Substitutions in a minibinder against a ThuA-like domain-containing protein

Target sequence: MATIDRTDVLIWWEHVAHDEITDETVHRIEERVRDGMGIILLHSAKDSPVFSSLLGTTGESKWDNNGSREYLWAVDPSHPIARGLDECIEIPDAATYGEPFDIPEPDSLVFTSWFEGGDVFRSGVCFRHGAGKIFYFRPGDEEYPIYHHDEVRQILRNAVDWASPVESA

Starting binder: GRYTFYVVRDGDRLTLELRDEDGRLLDRKEADANDPKPALLRSPDQQAFFWDPRRSTLSVVGNRPAEVTLRIRR

A model of the two together, with the target as the first chain:
Amino acid sequence: MATIDRTDVLIWWEHVAHDEITDETVHRIEERVRDGMGIILLHSAKDSPVFSSLLGTTGESKWDNNGSREYLWAVDPSHPIARGLDECIEIPDAATYGEPFDIPEPDSLVFTSWFEGGDVFRSGVCFRHGAGKIFYFRPGDEEYPIYHHDEVRQILRNAVDWASPVESA
Amino acid sequence: GRYTFYVVRDGDRLTLELRDEDGRLLDRKEADANDPKPALLRSPDQQAFFWDPRRSTLSVVGNRPAEVTLRIRR
């Protein structure tokens, strides 16, 4: 039940193989975001044509599905997305991502990850595309149930609120 | 930007300081040399400086390149 035309904020986690997403769907999403729809791109969505259409970069990074412990830190604890959270969120059994991360300069860097072993990654970054707000959030994995983590769910609630279109003045 | 990151050791107690190129203090933390969790120091321009006390390594991440001098003292 994808009703892109009526959605105020779209949460996009790659649910289909990259080559199964049509150019028409990508264009429709891009157009809606440009017109003010918020979008939250999760984890592997950085590899989606939706990501590159919105940001103009590949989203490439280092990656290892190794189950390492992740320490997710609020670099900007005053940002609305970081509201009501501990400064550091410990996530067991995460897939490791690592810099460099092929993205444009974000409007805000909200979270970074430090992974056991020393890799670092910009794990919570904000952009705009036209009138729409974009938040990319790295934590996630089909093999690790991090979306049941209370503080991760709070981040996602904060992100939806932050990305929601504002009323015209 | 240009930064100096100081680590001052007193046994297992570490004092960590982040300073800009003019020597102004941007952030300061205390850490335990045996802590598995890194210490995070921040700059106002959203640069993150992670000190791993067990490995004695500095990792730097941000939206723009940073030049960092690491000083380890007793």
């Amino acid at each position: 039940m994808a009703t892109i035309d009526r959605t105020d904020v779209l949460i996009w986690w790659e649910h289909v193989a990259h080559d199964e997403i049509t150019d028409e769907t990508v264009h429709r999403i891009e157009e809606r975001v440009r017109d003010g729809m918020g979008i939250i791109l999760l984890h592997s969505a950085k590899d989606s044509p939706v990501f590159s259409s919105l940001l103009g970069t590949t989203g490439e990074s280092k990656w290892d599905n190794n189950g390492s412990r992740e320490y997710l830190w609020a670099v900007d604890p005053s940002h609305p997305i970081a509201r009501g959270l501990d400064e550091c969120i410990e996530i067991p059994d995460a897939a490791t991502y690592g810099e460099p991360f092929d993205i444009p300069e974000p409007d805000s860097l909200v979270f970074t990850s430090w992974f056991e072993g020393g890799d670092v990654f910009r794990s919570g970054v904000c952009f705009r595309h036209g009138a729409g707000k974009i938040f990319y959030f790295r934590p996630g994995d089909e093999e690790y149930p991090i979306y049941h983590h209370d503080e991760v769910r709070q981040i996602l609630r904060n992100a939806v609120d932050w990305a929601s279109p504002v009323e015209s003045a | 930007g240009r930064y100096t990151f100081y680590v001052v050791r007193d046994g297992d107690r570490l004092t960590l300081e982040l300073r800009d190129e003019d020597g102004r203090l941007l952030d300061r933390k205390e850490a335990d040399a045996n802590d598995p969790k890194p210490a995070l120091l921040r700059s106002p321009d959203q640069q993150a400086f992670f000190w791993d006390p067990r490995r004695s390594t500095l990792s730097v991440v941000g939206n723009r390149p940073a030049e960092v001098t690491l000083r380890i003292r007793r």

Every structure and binding outcome described here is a computed prediction, not a measurement.

Is L26V+Q46R expected to keep, gain or lose binding against the starting design?

Prediction: It likely gains, and becomes the running best. On strand 5, the binder's Gln46 hydrogen-bonds to the target's Asp76 and Leu109 backbone. Arg46 instead forms a salt bridge with Asp76 and lies against Val75. Charge pairing may help, though the accompanying substitution, away from the interface, could contribute.

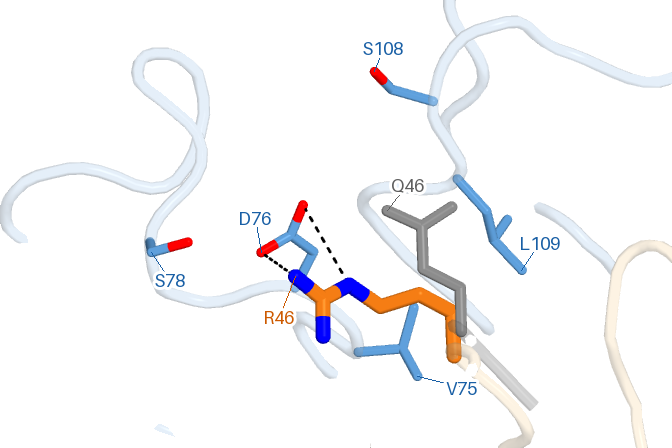
Q46R near target Val75, Asp76 and Leu109, with the old side chain gray, the new one orange and the target blue. Dashes in these pictures mark polar contacts in a single prediction; a bond that most other predictions lack is treated as absent in the text.

Should I expect R42Y+R46A+G62L+R64H to leave binding intact, or change it?

Prediction: Change it, much for the worse, with no reliable pose. Three binder arginines disappear: Arg42 bonded to the target's Ala74 backbone, Arg46 paired with Asp76, and Arg64 paired with Glu105. Losing so much positive charge beside an acidic surface is a plausible cause.

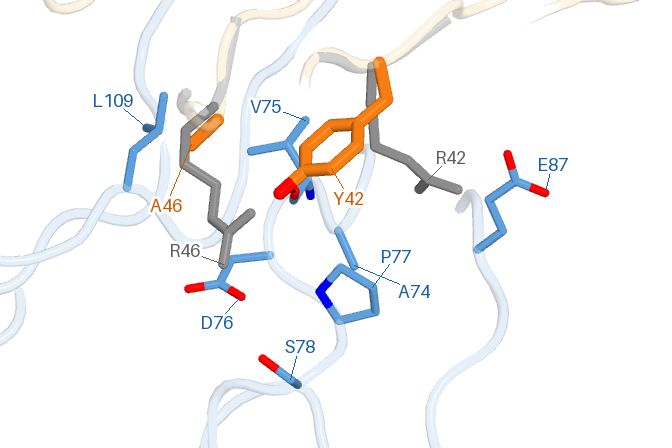
R42Y and R46A near target Ala74, Val75, Asp76 and Glu87.

Is K29M+D52E a stronger binder, a weaker one, or no different?

Prediction: Weaker. The binder's longer Glu52 adds a hydrogen bond to the target's Trp114, but binder Ser59 loses its bond to the Gly118 backbone, so the gain may come at a neighbor's expense. Position 29 makes no lasting contact in either design.

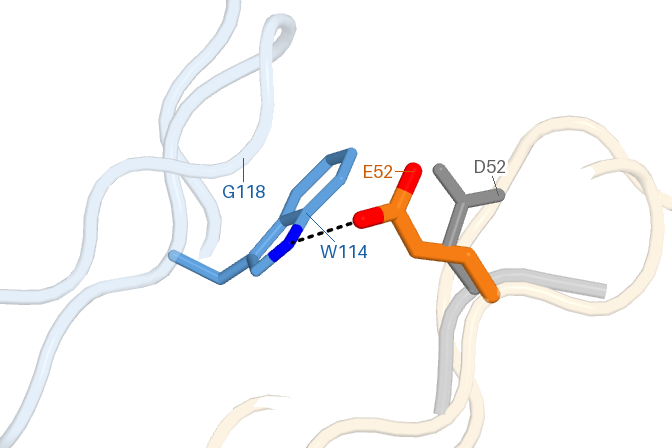
D52E beside target Trp114 and Gly118.

Does P36V+D52F keep, gain or lose binding?

Prediction: It likely loses a great deal, and no dependable pose emerges. The binder's Asp52 rests on the target's Trp114, where a phenyl ring may be too bulky. Replacing Pro36 could also loosen the binder loop beside the target's Tyr71.

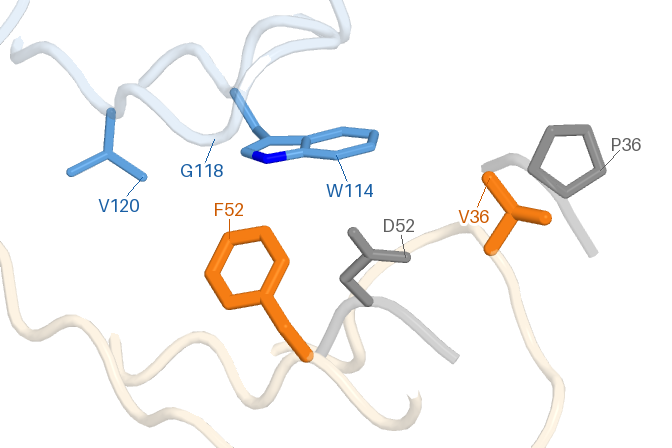
D52F and P36V, with target Trp114, Gly118 and Val120.

Would K37R+A48F leave binding as it is, or change it?

Prediction: Change it, for the better, making this the running best. The binder's Arg37 gives up lysine's contact with the target's Trp73 but reaches Glu90 for a salt bridge. Where Ala48 touched the target's Thr112, Phe48 covers the hydrophobic Val75 and Leu109. Binder Arg46 now bonds to the backbone of both. Either substitution could account for the gain.

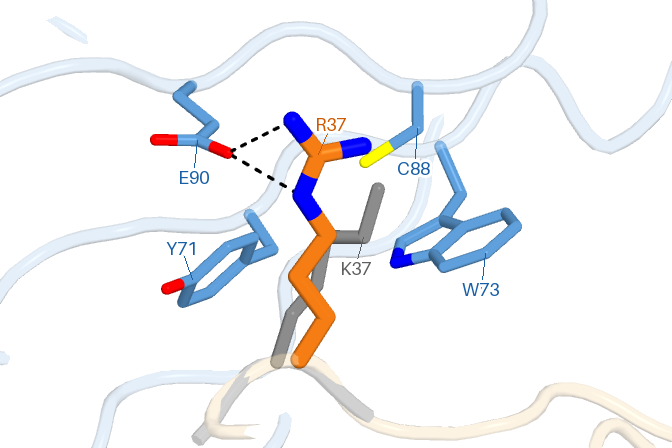
K37R among target Tyr71, Trp73 and Glu90.

Where does P36F+R37P+F48Y+N63R belong: stronger, weaker or unchanged?

Prediction: Far weaker, with no credible placement. Binder Pro37 cannot pair with the target's Glu90, and Tyr48 brings a hydroxyl to a hydrophobic patch. The binder's Asn63, which hydrogen-bonds to the target's Arg122, becomes a like charge that may repel it.

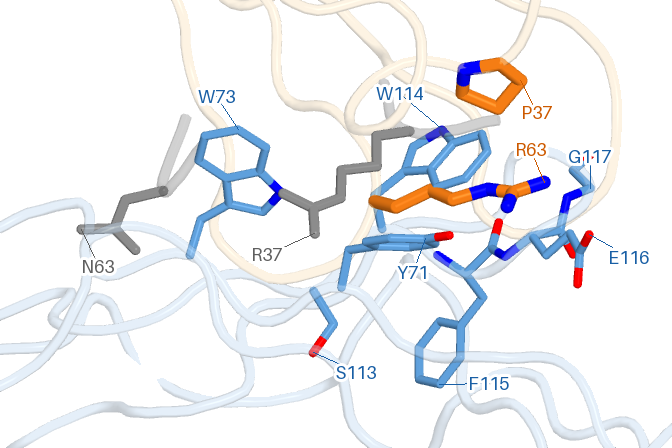
N63R and R37P laid onto the earlier pose, with target Tyr71, Trp73 and Trp114.

Is P36V+P38L+R55S+V60F likely to keep, gain or lose binding?

Prediction: Likely to lose some. Like the proline it replaces, the binder's Leu38 contacts the target's Tyr71, Trp73 and Trp114, but binder Arg37 slips off Tyr71. The other three positions have little contact to lose. Removing two prolines may leave the loop too flexible.

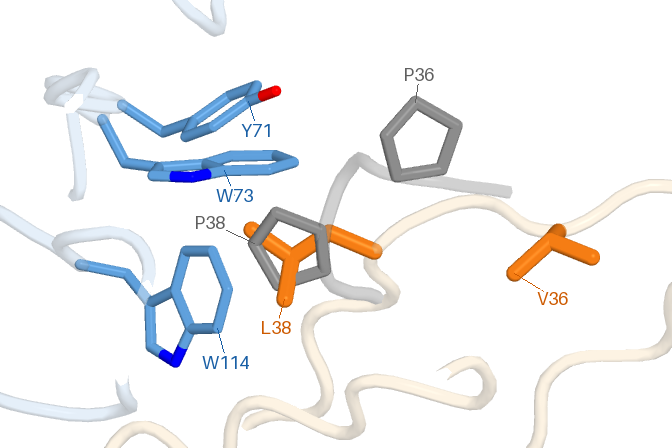
P38L and P36V by target Tyr71, Trp73 and Trp114.

Should I expect binding to hold or shift with P38L+R55K?

Prediction: Shift, sharply for the worse. Here the binder's Leu38 has no lasting hold on the target's aromatic rings, while Lys55, like arginine, only grazes Gly117. Leucine reaches those rings in the previous design, so poor fit alone seems an unlikely explanation; proline's rigidity may matter.

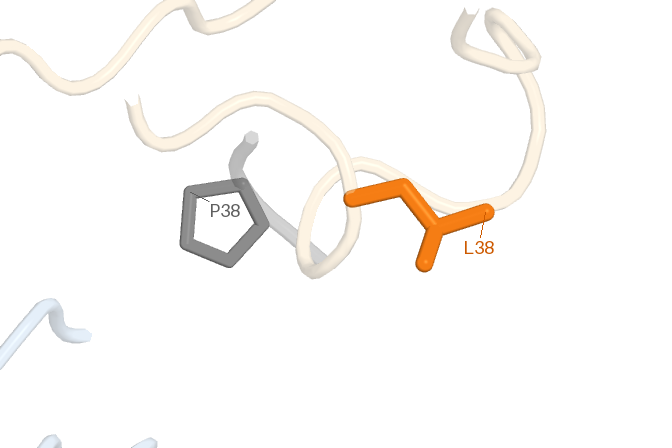
P38L with the old binder laid onto the new pose, and no target residue near enough to draw.

Is R42W+R46E+F50E+V61A stronger, weaker or the same?

Prediction: Much weaker, without a trustworthy pose. The binder loses two arginines that bond to the target's Val75 backbone. Glu46 puts negative charge near the target's Asp76, Glu50 puts it against Trp73 and Trp114, and Ala61 offers less cover for Val120. Any of these could hurt.

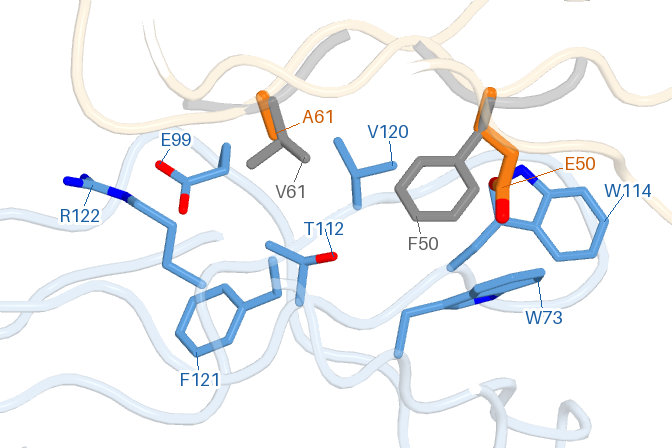
V61A and F50E laid onto the earlier pose, with target Trp73, Thr112, Trp114 and Val120.

Will F50M+R64P keep, gain or lose binding?

Prediction: It likely loses heavily. The binder's Met50 still touches the target's Trp73 and Trp114 but drops phenylalanine's contacts with Thr112 and Val120. Binder Pro64 forfeits the salt bridge to the target's Glu105 and may distort its loop. The two effects cannot be separated.

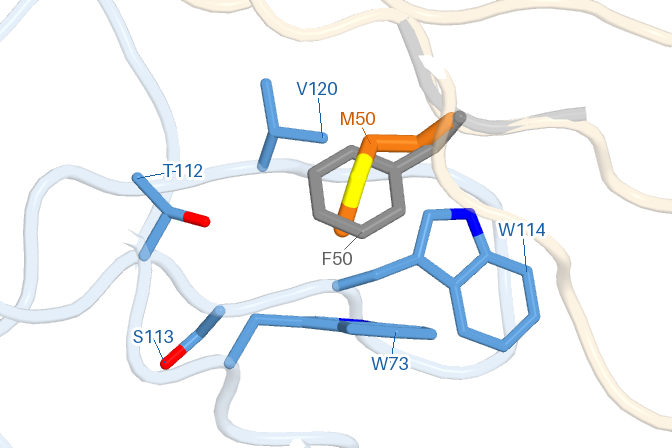
F50M among target Trp73, Thr112, Trp114 and Val120.

Does L40N+R46K+F48W+G62D leave binding intact, or alter it?

Prediction: It alters it, greatly for the worse, and the pose is uncertain. Binder Asn40 replaces a hydrophobic contact with the target's Trp73. Lys46 keeps its charge but may not bridge the target's Val75 and Leu109 backbones as arginine does, and Trp48 may crowd that patch.

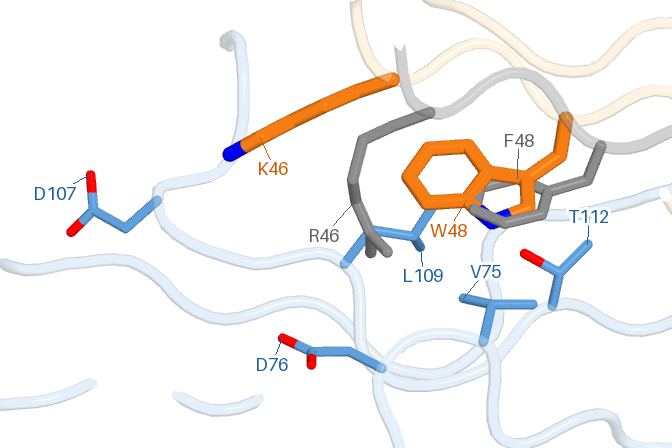
F48W and R46K near target Val75, Asp76 and Leu109.

Which describes S59T+N63F: stronger, weaker or no change?

Prediction: Far weaker, with no convincing pose. The side chain of binder Phe63 cannot replace asparagine's hydrogen bond to the target's Arg122. Thr59 keeps a hydroxyl, but its extra methyl may hinder the close approach to the target's Gly118 backbone.

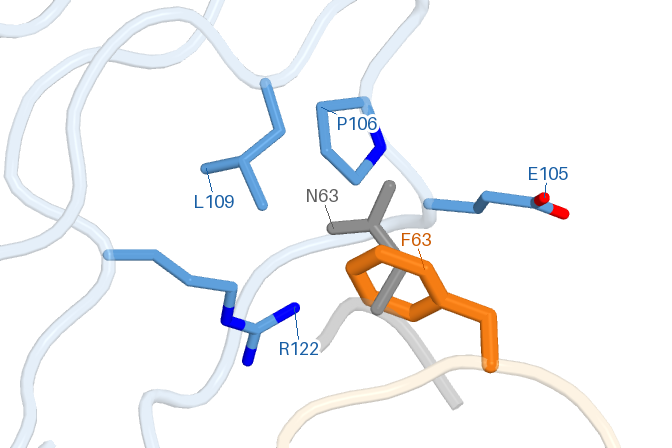
N63F near target Glu105, Pro106 and Arg122.

Is D52E+V61I expected to keep, gain or lose binding?

Prediction: Likely to lose a lot. The binder's Glu52 stays against the target's Trp114, and Ile61 adds Phe121 and Arg122 to valine's contacts with Glu99, Thr112 and Val120. These contacts do not explain the decline, though both designs containing D52E fare worse.

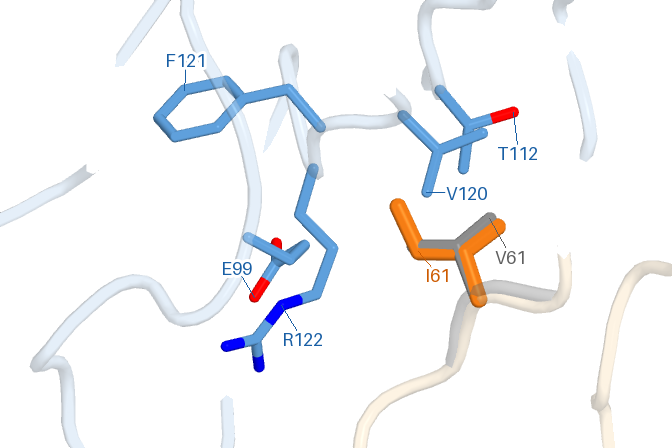
V61I among target Glu99, Thr112, Val120, Phe121 and Arg122.

Should I expect R37P+F48G to preserve binding, or change it?

Prediction: Change it, much for the worse. Binder Pro37 loses the salt bridge to the target's Glu90, and Gly48 uncovers Val75 and Leu109. Binder Arg46 returns to the target's Asp76 and drops both backbone bonds, suggesting that Phe48 helps position it.

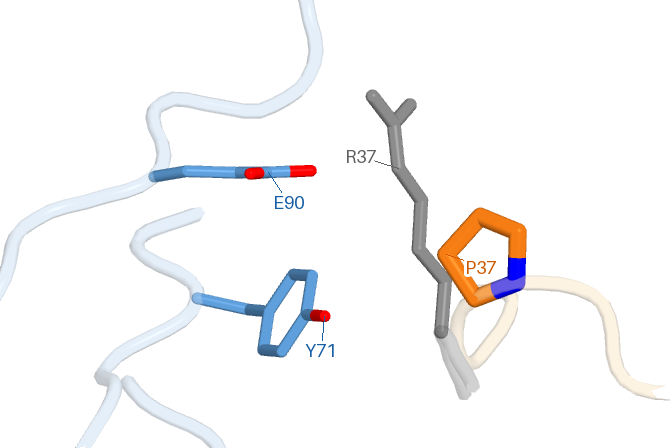
R37P near target Tyr71 and Glu90.

How does V8T+E30V+N34D+F50V sort: stronger, weaker or unchanged?

Prediction: Stronger, and it becomes the running best. Of phenylalanine's four target partners, binder Val50 keeps only Trp114, and the other substituted positions make no lasting contact. Binder Lys29 gains a salt bridge to the target's Glu87. That pairing, or valine's preference for strands, may help, but no single substitution can be credited.

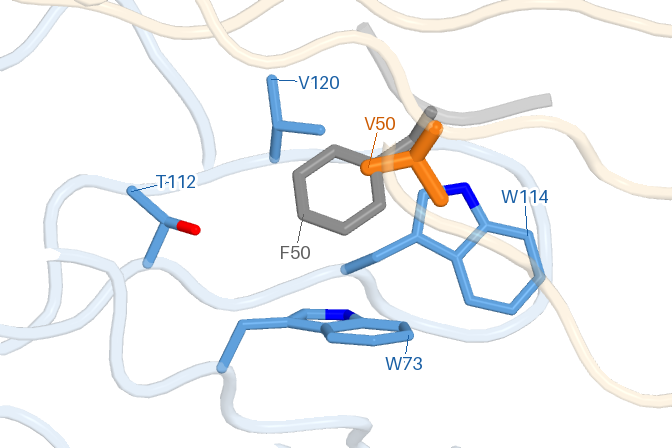
F50V with target Trp73, Thr112, Trp114 and Val120.

Which design is best overall?

The one carrying L26V+Q46R, K37R+A48F and V8T+E30V+N34D+F50V. It is predicted to bind far better than the start, with a confidently modelled interface.

Final binder: GRYTFYVTRDGDRLTLELRDEDGRLVDRKVADADDPRPALLRSPDRQFFVWDPRRSTLSVVGNRPAEVTLRIRR

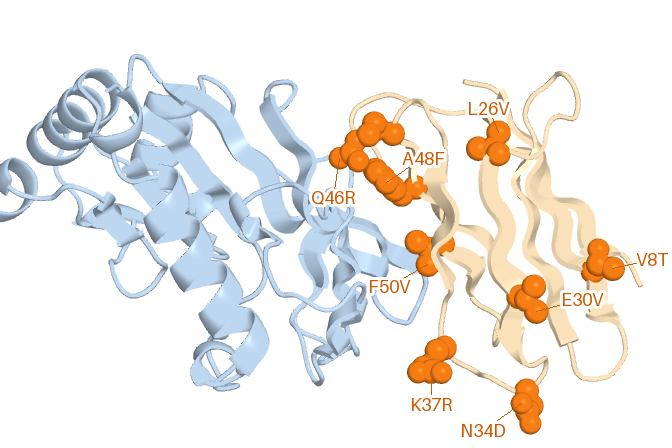
The final complex, with the target pale blue, the binder pale orange and side chains that differ from the start as orange spheres.

What does this target want from a binder?

The predictions favor hydrophobic contacts flanked by positive charges. The binder's Pro38 and Leu40 cover the target's Trp73, with Pro38 also reaching Tyr71 and Trp114. Phe48 covers the target's Val75 and Leu109, and Val61 meets Thr112 and Val120. Position 50 need not be aromatic, since valine serves against the target's Trp114.

Around these, binder Arg42 and Arg46 bond to the target's backbone, while Lys29 and Arg54 pair with the target's Glu87 and Glu116. Short polar side chains suit binder positions 52, 59 and 63: aspartate against the target's Trp114, serine at Gly118 and asparagine at Arg122.

The predictions disfavor designs that strip the binder's interface arginines, replace Pro36 or Pro38, put proline at 37 or 64, swap out Phe48, or enlarge 52, 59 or 63. These substitutions all come in combinations, so each warning is an inference.